# Fitting a helical minibinder to a SpoU methyltransferase

A tyrosine sits on one helix of this target, offering a broad ring for nonpolar contact and a hydroxyl for hydrogen bonding. It belongs to a tRNA/rRNA methyltransferase SpoU type domain-containing protein from the Parcubacteria group, paired here with a 69-residue minibinder. Every structure and shift in binding below comes from computation, not experiment.

Target: MINDKAIFLVLHNIRSAHNVGAIFRTADAAGVSKIFLCGITPTPKIQKTSSDLFHDRSINTTSDDGNFNDKIAKTALGAEKIVPWERHKQTWRLLKKLRGDGLRLIALEQTKSSKNIFSHKLPKNRNIVLILGNEVRGLSDKILNSVDDILEIPMHGKKESLNVSVAAGIALYQLKFGKF

Starting binder: SELKEAKKELIEAFREFMNDPEVKEIFAKGTLTEEEREIVLQKWQDVDRAELYVEEVKEREKKEEDDDD

Predicted complex (target, then binder):
Amino acid sequence: MINDKAIFLVLHNIRSAHNVGAIFRTADAAGVSKIFLCGITPTPKIQKTSSDLFHDRSINTTSDDGNFNDKIAKTALGAEKIVPWERHKQTWRLLKKLRGDGLRLIALEQTKSSKNIFSHKLPKNRNIVLILGNEVRGLSDKILNSVDDILEIPMHGKKESLNVSVAAGIALYQLKFGKF
Amino acid sequence: SELKEAKKELIEAFREFMNDPEVKEIFAKGTLTEEEREIVLQKWQDVDRAELYVEEVKEREKKEEDDDD
């Protein structure tokens, strides 16, 4: 059964422009509503965004691309121009705002308290934010203490057994289209 | 529409990936050997190809829209 819930993506300190571009492609294909590029995560070229409920309504008129990395487009193949995105320097401030907006915050990370994403049940119509962390260091305790759920792909680990863009794809499709 | 069908194929590719007996066995173990990681990545290629097809259809439809007017 296809679920119509809105899913947002937070990319916390993703290092690789290649991974960011691949994640944009996946997000576009799955119908992700917006990607938040946080911390050191590289950004595509700044573009004007159309208004919606969860969009930053400010129009960025500067060409200052401080985290810009043109290699994102190589793997995103146009998706970076379709999926709305915002840059945020401090992930914890963004997460506080998103929780205040009523979104359920879900971290993808293997911890002692994480639950298996394939068996964890979420309400079908609850809007969610999926949060992905640094390829090596993952998500900080500050971020993990701010979320509603910590889910893992069972083979997901500190050694990066799966590329983060593949892990993102599995998690995103499971949360949006999967059956528990 | 062609885009709608492409998205359906993507969802089916993902479901075929998750229902693959070898993938299911690997996920059940909870940690991967290097060989198992390569198996997962190899089988993910079908999903990746379906994603690329979705983007290809979007680009084709955008180009046709521009050419019409």
């Amino acid at each position: 059964m296809i679920n119509d819930k809105a899913i947002f993506l937070v990319l916390h300190n993703i290092r690789s422009a290649h991974n960011v571009g691949a994640i944009f492609r996946t997000a576009d294909a799955a119908g992700v509503s917006k990607i938040f590029l946080c911390g050191i995560t590289p950004t595509p070229k700044i573009q004007k965004t159309s208004s919606d409920l969860f969009h930053d309504r400010s129009i960025n008129t500067t060409s200052d691309d401080g985290n810009f990395n043109d290699k994102i487009a190589k793997t995103a193949l146009g998706a970076e121009k379709i999926v709305p995105w915002e840059r945020h320097k401090q992930t914890w401030r963004l997460l506080k705002k998103l929780r205040g907006d009523g979104l359920r915050l879900i971290a993808l990370e293997q911890t002692k308290s994480s639950k298996n994403i394939f068996s964890h049940k979420l309400p079908k119509n609850r809007n969610i934010v999926l949060i992905l962390g640094n390829e090596v260091r993952g998500l900080s305790d500050k971020i993990l203490n701010s979320v509603d759920d910590i889910l893992e792909i069972p083979m997901h680990g500190k050694k990066e057994s799966l590329n983060v863009s593949v892990a993102a794809g599995i998690a995103l499709y499971q949360l949006k289209f999967g059956k528990f | 529409s062609e885009l709608k069908e492409a998205k359906k194929e993507l969802i089916e590719a993902f479901r075929e990936f998750m229902n693959d007996p070898e993938v299911k066995e690997i996920f059940a173990k909870g940690t991967l050997t290097e060989e198992e990681r390569e198996i997962v990545l190899q089988k993910w290629q079908d999903v990746d190809r379906a994603e690329l097809y979705v983007e290809e259809v979007k680009e084709r439809e955008k180009k046709e829209e521009d050419d019409d007017d």

That tyrosine, Y173, forms a patch on the target with V166, G169 and I170. The target also presents a charged rim at R25 and D28, and a loop containing M155. Each mutant edits the binder and is compared with its parent, the best design so far.

## The tyrosine patch and its neighbors

Problem: What does W44M+L52R do?

Solution: It ranks far lower, with no reliable binding mode. Binder W44 covers target V166, G169, I170 and Y173, probably too much surface for methionine. Binder L52 lies against target R25, which an arginine could repel.

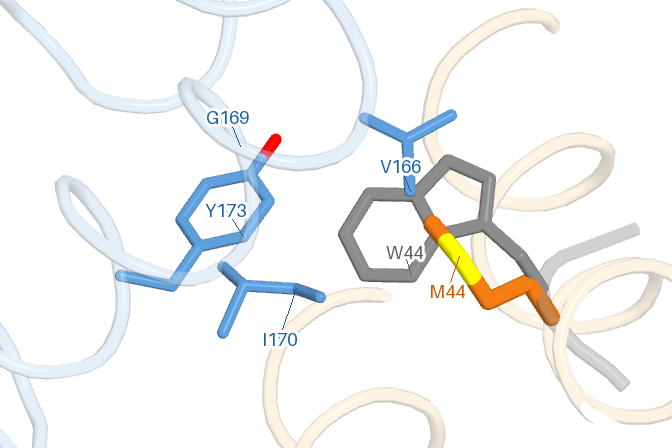
W44M overlaid on the earlier pose, old side chain gray and new orange, with target V166, G169, I170 and Y173 in blue. The close-ups each come from a single predicted structure, whose polar contacts are dashed; the discussion ignores those that don't recur across predictions.

Problem: How does F14H+L52E fare?

Solution: It comes out far behind in the prediction, its placement uncertain. Binder F14 rests on target Y173 and Q174, where histidine may be too polar. Glutamate could in principle pair with target R25, but no rescue is evident.

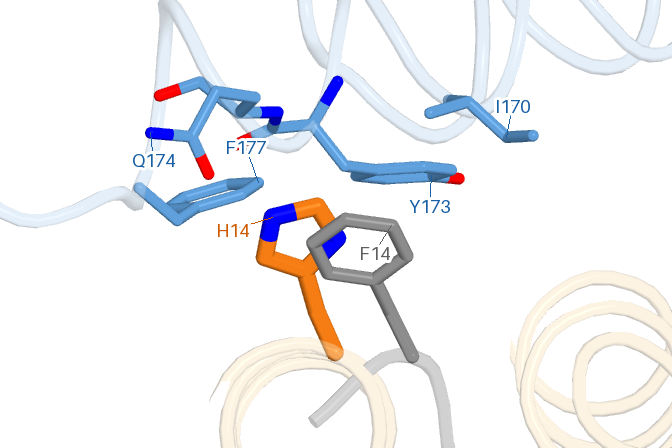
F14H beside target I170, Y173, Q174 and F177.

Problem: What about F14Q+E55W?

Solution: This mutant underperforms in silico and lacks a dependable pose. Replacing binder E55 removes a negative charge near target D28, but losing the ring against target Y173, or adding tryptophan's bulk, may cost more.

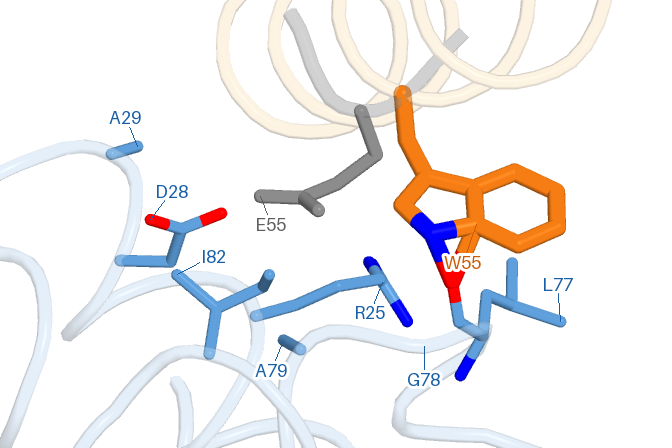
E55W near target R25, D28 and L77.

Problem: Where does L10S+L41F+W44L land?

Solution: It is predicted to bind far more weakly, with no clear docking. Binder L10, against target A29 and Y173, shrinks along with W44, plausibly uncovering the patch. Enlarging binder L41, which only grazes target L162 and V166, does not compensate.

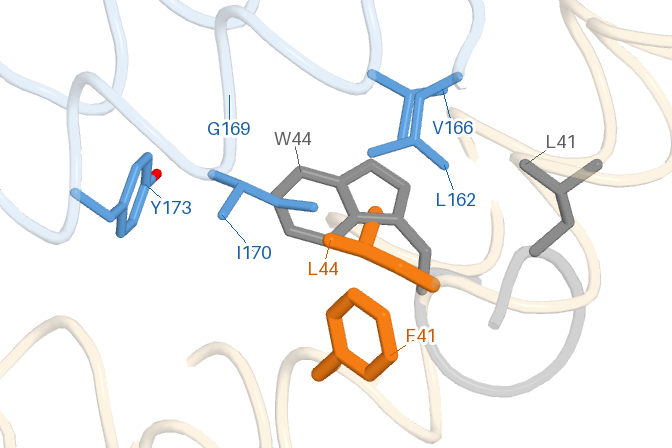
W44L and L41F with target L162, V166, I170 and Y173.

## The methionine loop and the charged rim

Problem: What follows from I11V+L32Y+E55D?

Solution: It ranks about level, so the starting design stays. Binder V11 keeps target F177 but loses I2. Binder Y32 retains target M155 and trades L162 for H156, G157 and a hydrogen bond to the E160 backbone. Binder D55 forms a salt bridge with target R25 yet remains near the like-charged D28. Gains and losses may cancel.

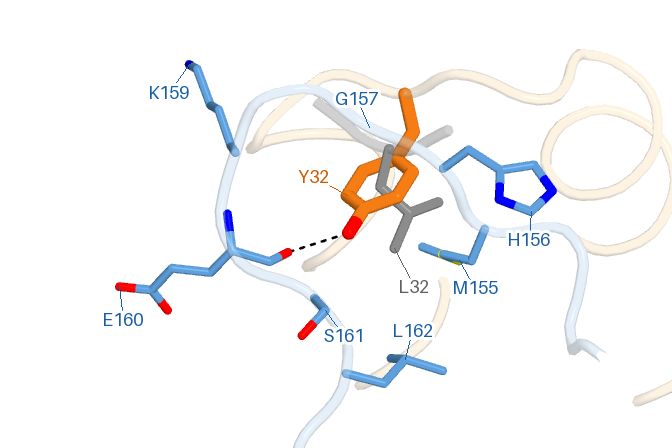
L32Y alongside target M155, H156, G157 and E160.

Problem: How does R15W+D48P compare?

Solution: It is computed to be highly unfavorable, and its contacts are unresolved. Binder R15 only brushes target M1 and F177, whereas binder D48 makes a salt bridge with target R25. Proline removes that charge and probably distorts helix 3.

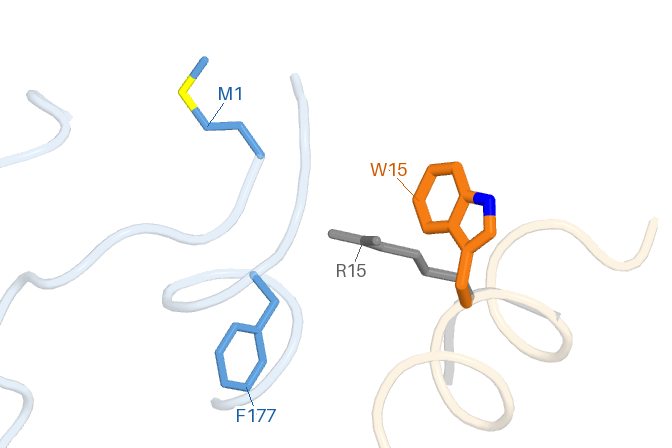
R15W overlaid on the earlier pose, near target M1 and F177.

Problem: What happens with F27Y+V40M?

Solution: It ranks lower, without a trustworthy pose. Binder F27 nestles against target F118 and M155, and binder V40 against target L162. These greasy contacts may accommodate an added hydroxyl or a longer chain poorly.

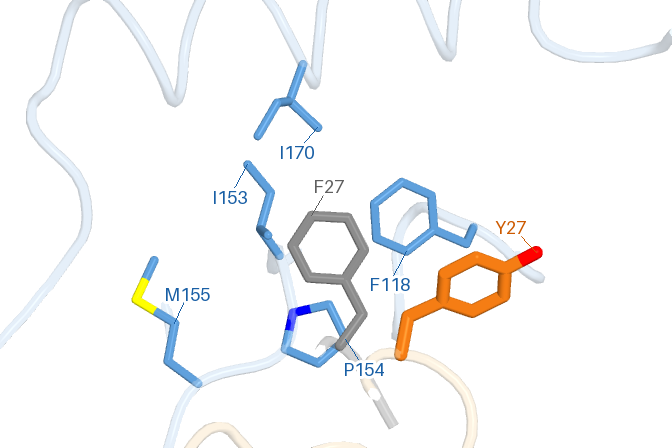
F27Y among target F118, I153, P154 and M155.

Problem: And R15Q+D48E+E51L?

Solution: Predicted binding is weaker, and the arrangement is unclear. Binder E51 hydrogen-bonds to target T26 and Y173, which leucine's side chain cannot do. Lengthening binder D48 may also disturb its pairing with target R25, while binder R15 has little contact to lose.

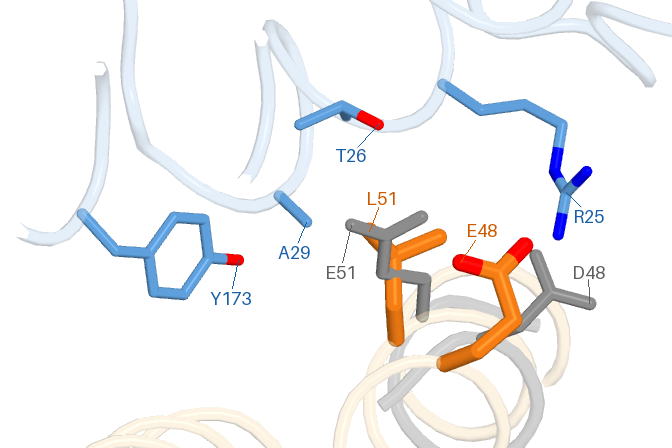
E51L and D48E facing target R25, T26, A29 and Y173.

## Binder helices 1 and 3

Problem: What is the effect of F14L+T31L?

Solution: The pair underperforms badly in silico, leaving no convincing complex. Binder T31 merely skims target P154, so suspicion falls on binder F14. Leucine is hydrophobic too, but may not replace a flat ring against target Y173 and Q174.

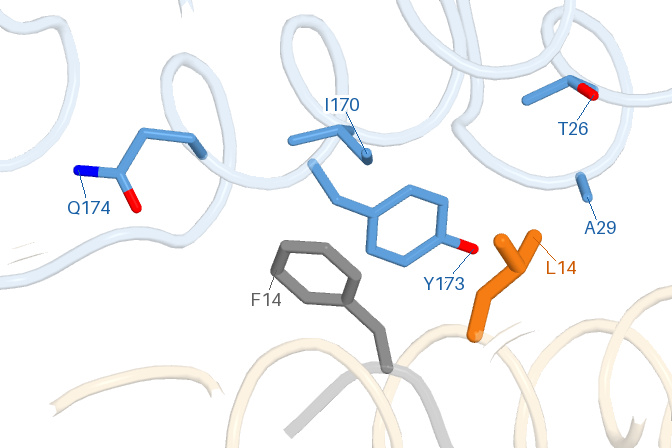
F14L with target I170, Y173 and Q174.

Problem: How does L10W+F17S+E55D turn out?

Solution: It ranks far lower and cannot be placed reliably. Tryptophan may crowd target A29 and Y173, while serine likely forfeits binder F17's contact with target I170. E55D appears in an earlier neutral mutant, making it a weaker suspect.

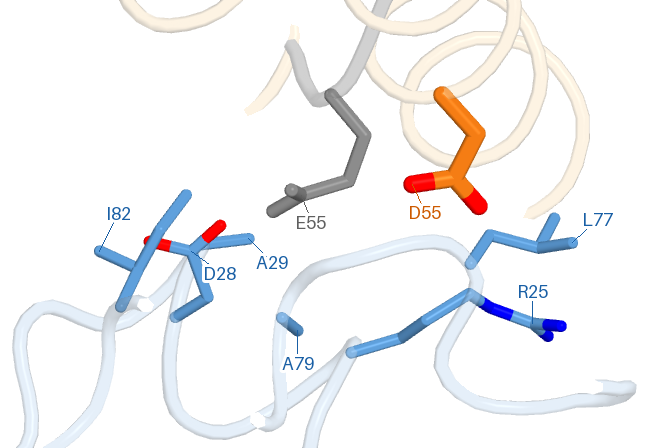
E55D near target R25, D28 and L77.

Problem: What comes of F17V+K58E?

Solution: It falls far behind in the prediction, with uncertain geometry. Binder K58 holds target D28 through a salt bridge and a hydrogen bond to its backbone, so reversing the charge probably brings repulsion. Valine may also fall short of target I170.

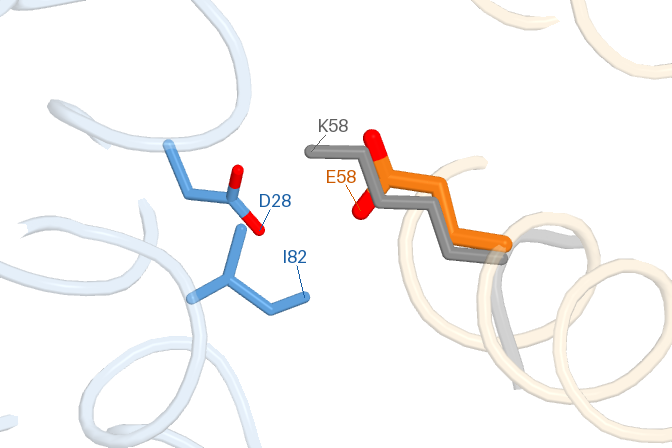
K58E overlaid on the earlier pose, with target D28 and I82.

Problem: Where does E51I+K58R rank?

Solution: Predicted binding is essentially unchanged, and neither edit is kept. Binder R58 preserves the salt bridge to target D28. Binder I51 exchanges hydrogen bonds for packing against target R25, T26 and A29, while binder W44 loses touch with target Y173. Those hydrogen bonds appear replaceable here.

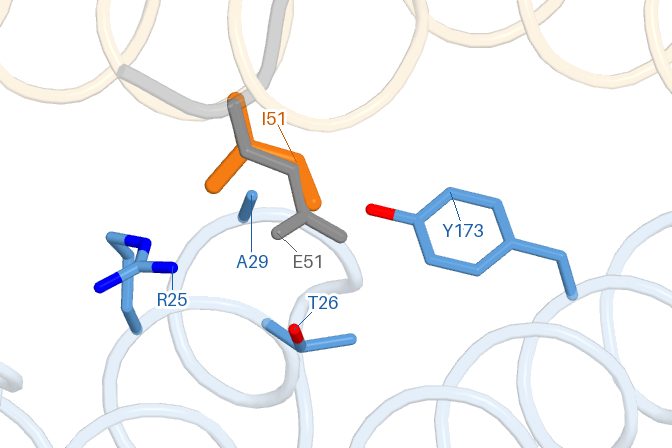
E51I beside target R25, T26, A29 and Y173.

Problem: What does G30D+E55H do?

Solution: It comes out ahead in the prediction and becomes the best design so far. Binder H55 leaves target R25 and D28 for L77 and G78, hydrogen-bonding to the L77 backbone. Binder position 30 makes only glancing contact before and after. Relieved repulsion and the new bond are plausible causes, though neither edit is tested alone.

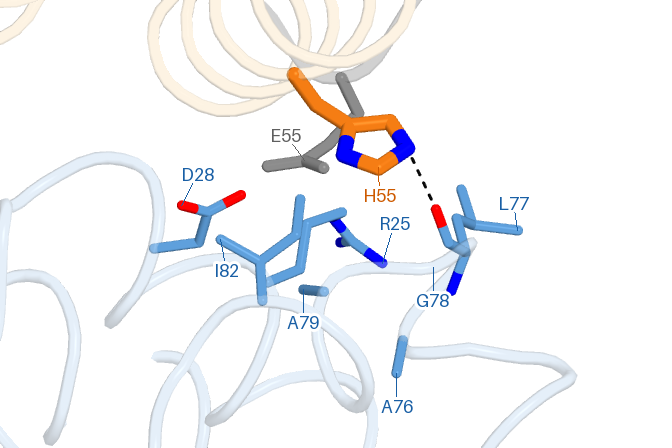
E55H with target D28, L77, G78 and A79.

Problem: How does F14I+R15P+R37H fare on this new background?

Solution: It is predicted to bind much more weakly, and no credible pose emerges. In the parent, binder F14 touches target Y173, Q174 and F180, and binder R15 also reaches F180. Losing the ring and putting proline in helix 1 probably matter more than replacing the lightly engaged binder R37.

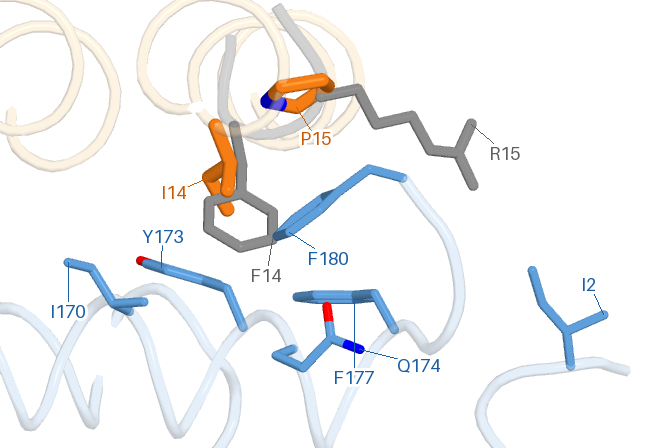
F14I and R15P near target Y173, Q174, F177 and F180.

## Where loop meets loop

Problem: What about L10V+D30S?

Solution: It is computed to be unfavorable. Binder V10 keeps target Y173 but loses A29, and binder V47 slips off target Y173. Binder S30 gives up aspartate's faint contact with the target loop. Thinner packing may explain the decline.

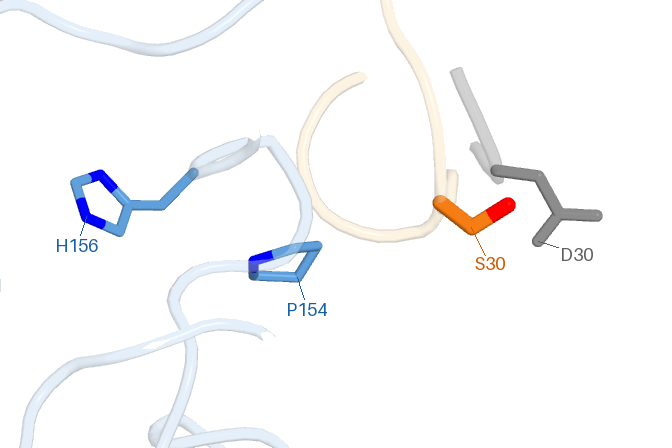
D30S near target P154 and H156.

Problem: How does F27Y+D30E compare?

Solution: It ranks lower. Binder Y27 keeps target F118 and M155 but loses I153, while binder E30 leaves the target's M155 loop and just grazes Q110. Both mutants containing F27Y fall behind, suggesting that the hydroxyl is unwelcome.

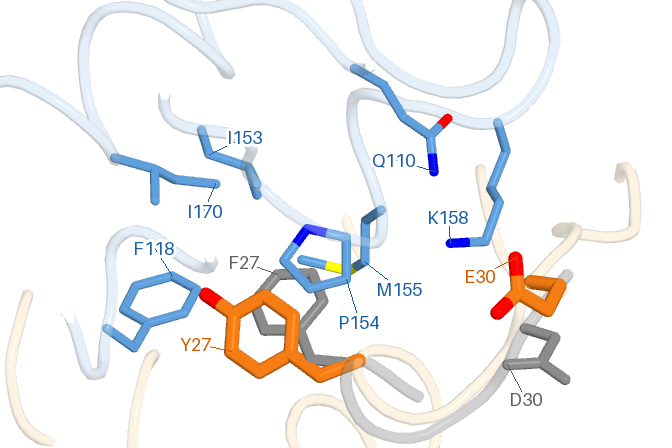
F27Y and D30E with target Q110, F118, I153 and M155.

Problem: What happens with D30G+L32E+E34K?

Solution: It is predicted to bind far more tightly, and all three edits are kept. The restored binder G30 hydrogen-bonds to target H156, including backbone to backbone. Binder E32 retains leucine's contact with target M155 and adds hydrogen bonds to the H156 and G157 backbones. Binder R37 now engages target M155 and the E160 backbone.

Glycine lacks these bonds in the starting design, so its flexibility may pay off once glutamate anchors the loop. Binder K34 has no lasting target contact to explain any contribution.

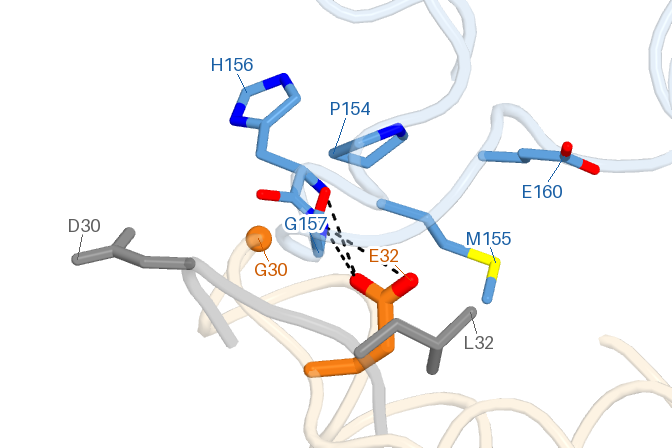
L32E and D30G alongside target M155, H156, G157 and E160.

## What this target asks of a binder

The best design overall carries L32E+E34K+E55H and ranks far higher than the start, with a confidently predicted interface.

Final binder: SELKEAKKELIEAFREFMNDPEVKEIFAKGTETKEEREIVLQKWQDVDRAELYVHEVKEREKKEEDDDD

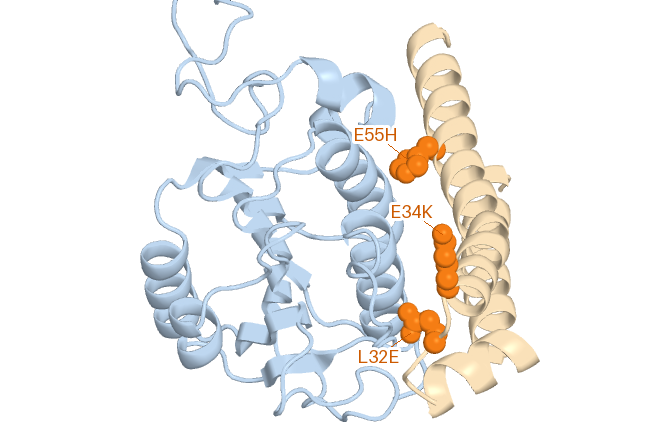
The whole final complex, target pale blue and binder pale orange, with side chains that differ from the start as orange spheres.

The predictions favor a large hydrophobic core, although edits always come in groups, so individual preferences are inferences. Binder L10, F14, F17 and W44 cover the target's Y173 and I170 patch, while binder F27 meets target F118 and I153 through M155.

Around that core, they favor polar groups matched to their neighbors: a flexible binder G30 and a hydrogen-bond acceptor at E32 for the target's H156 and G157 backbone, and lysine or arginine at binder position 58 for target D28. Binder position 51 accepts glutamate or, alongside K58R, isoleucine. Binder H55 does not retain its contacts in the final model, so its value may lie in removing an acid.

The changes to avoid, by these predictions, are shrinking the core aromatics, adding a hydroxyl at binder position 27, placing proline within the helices, and pointing negative charge at target D28.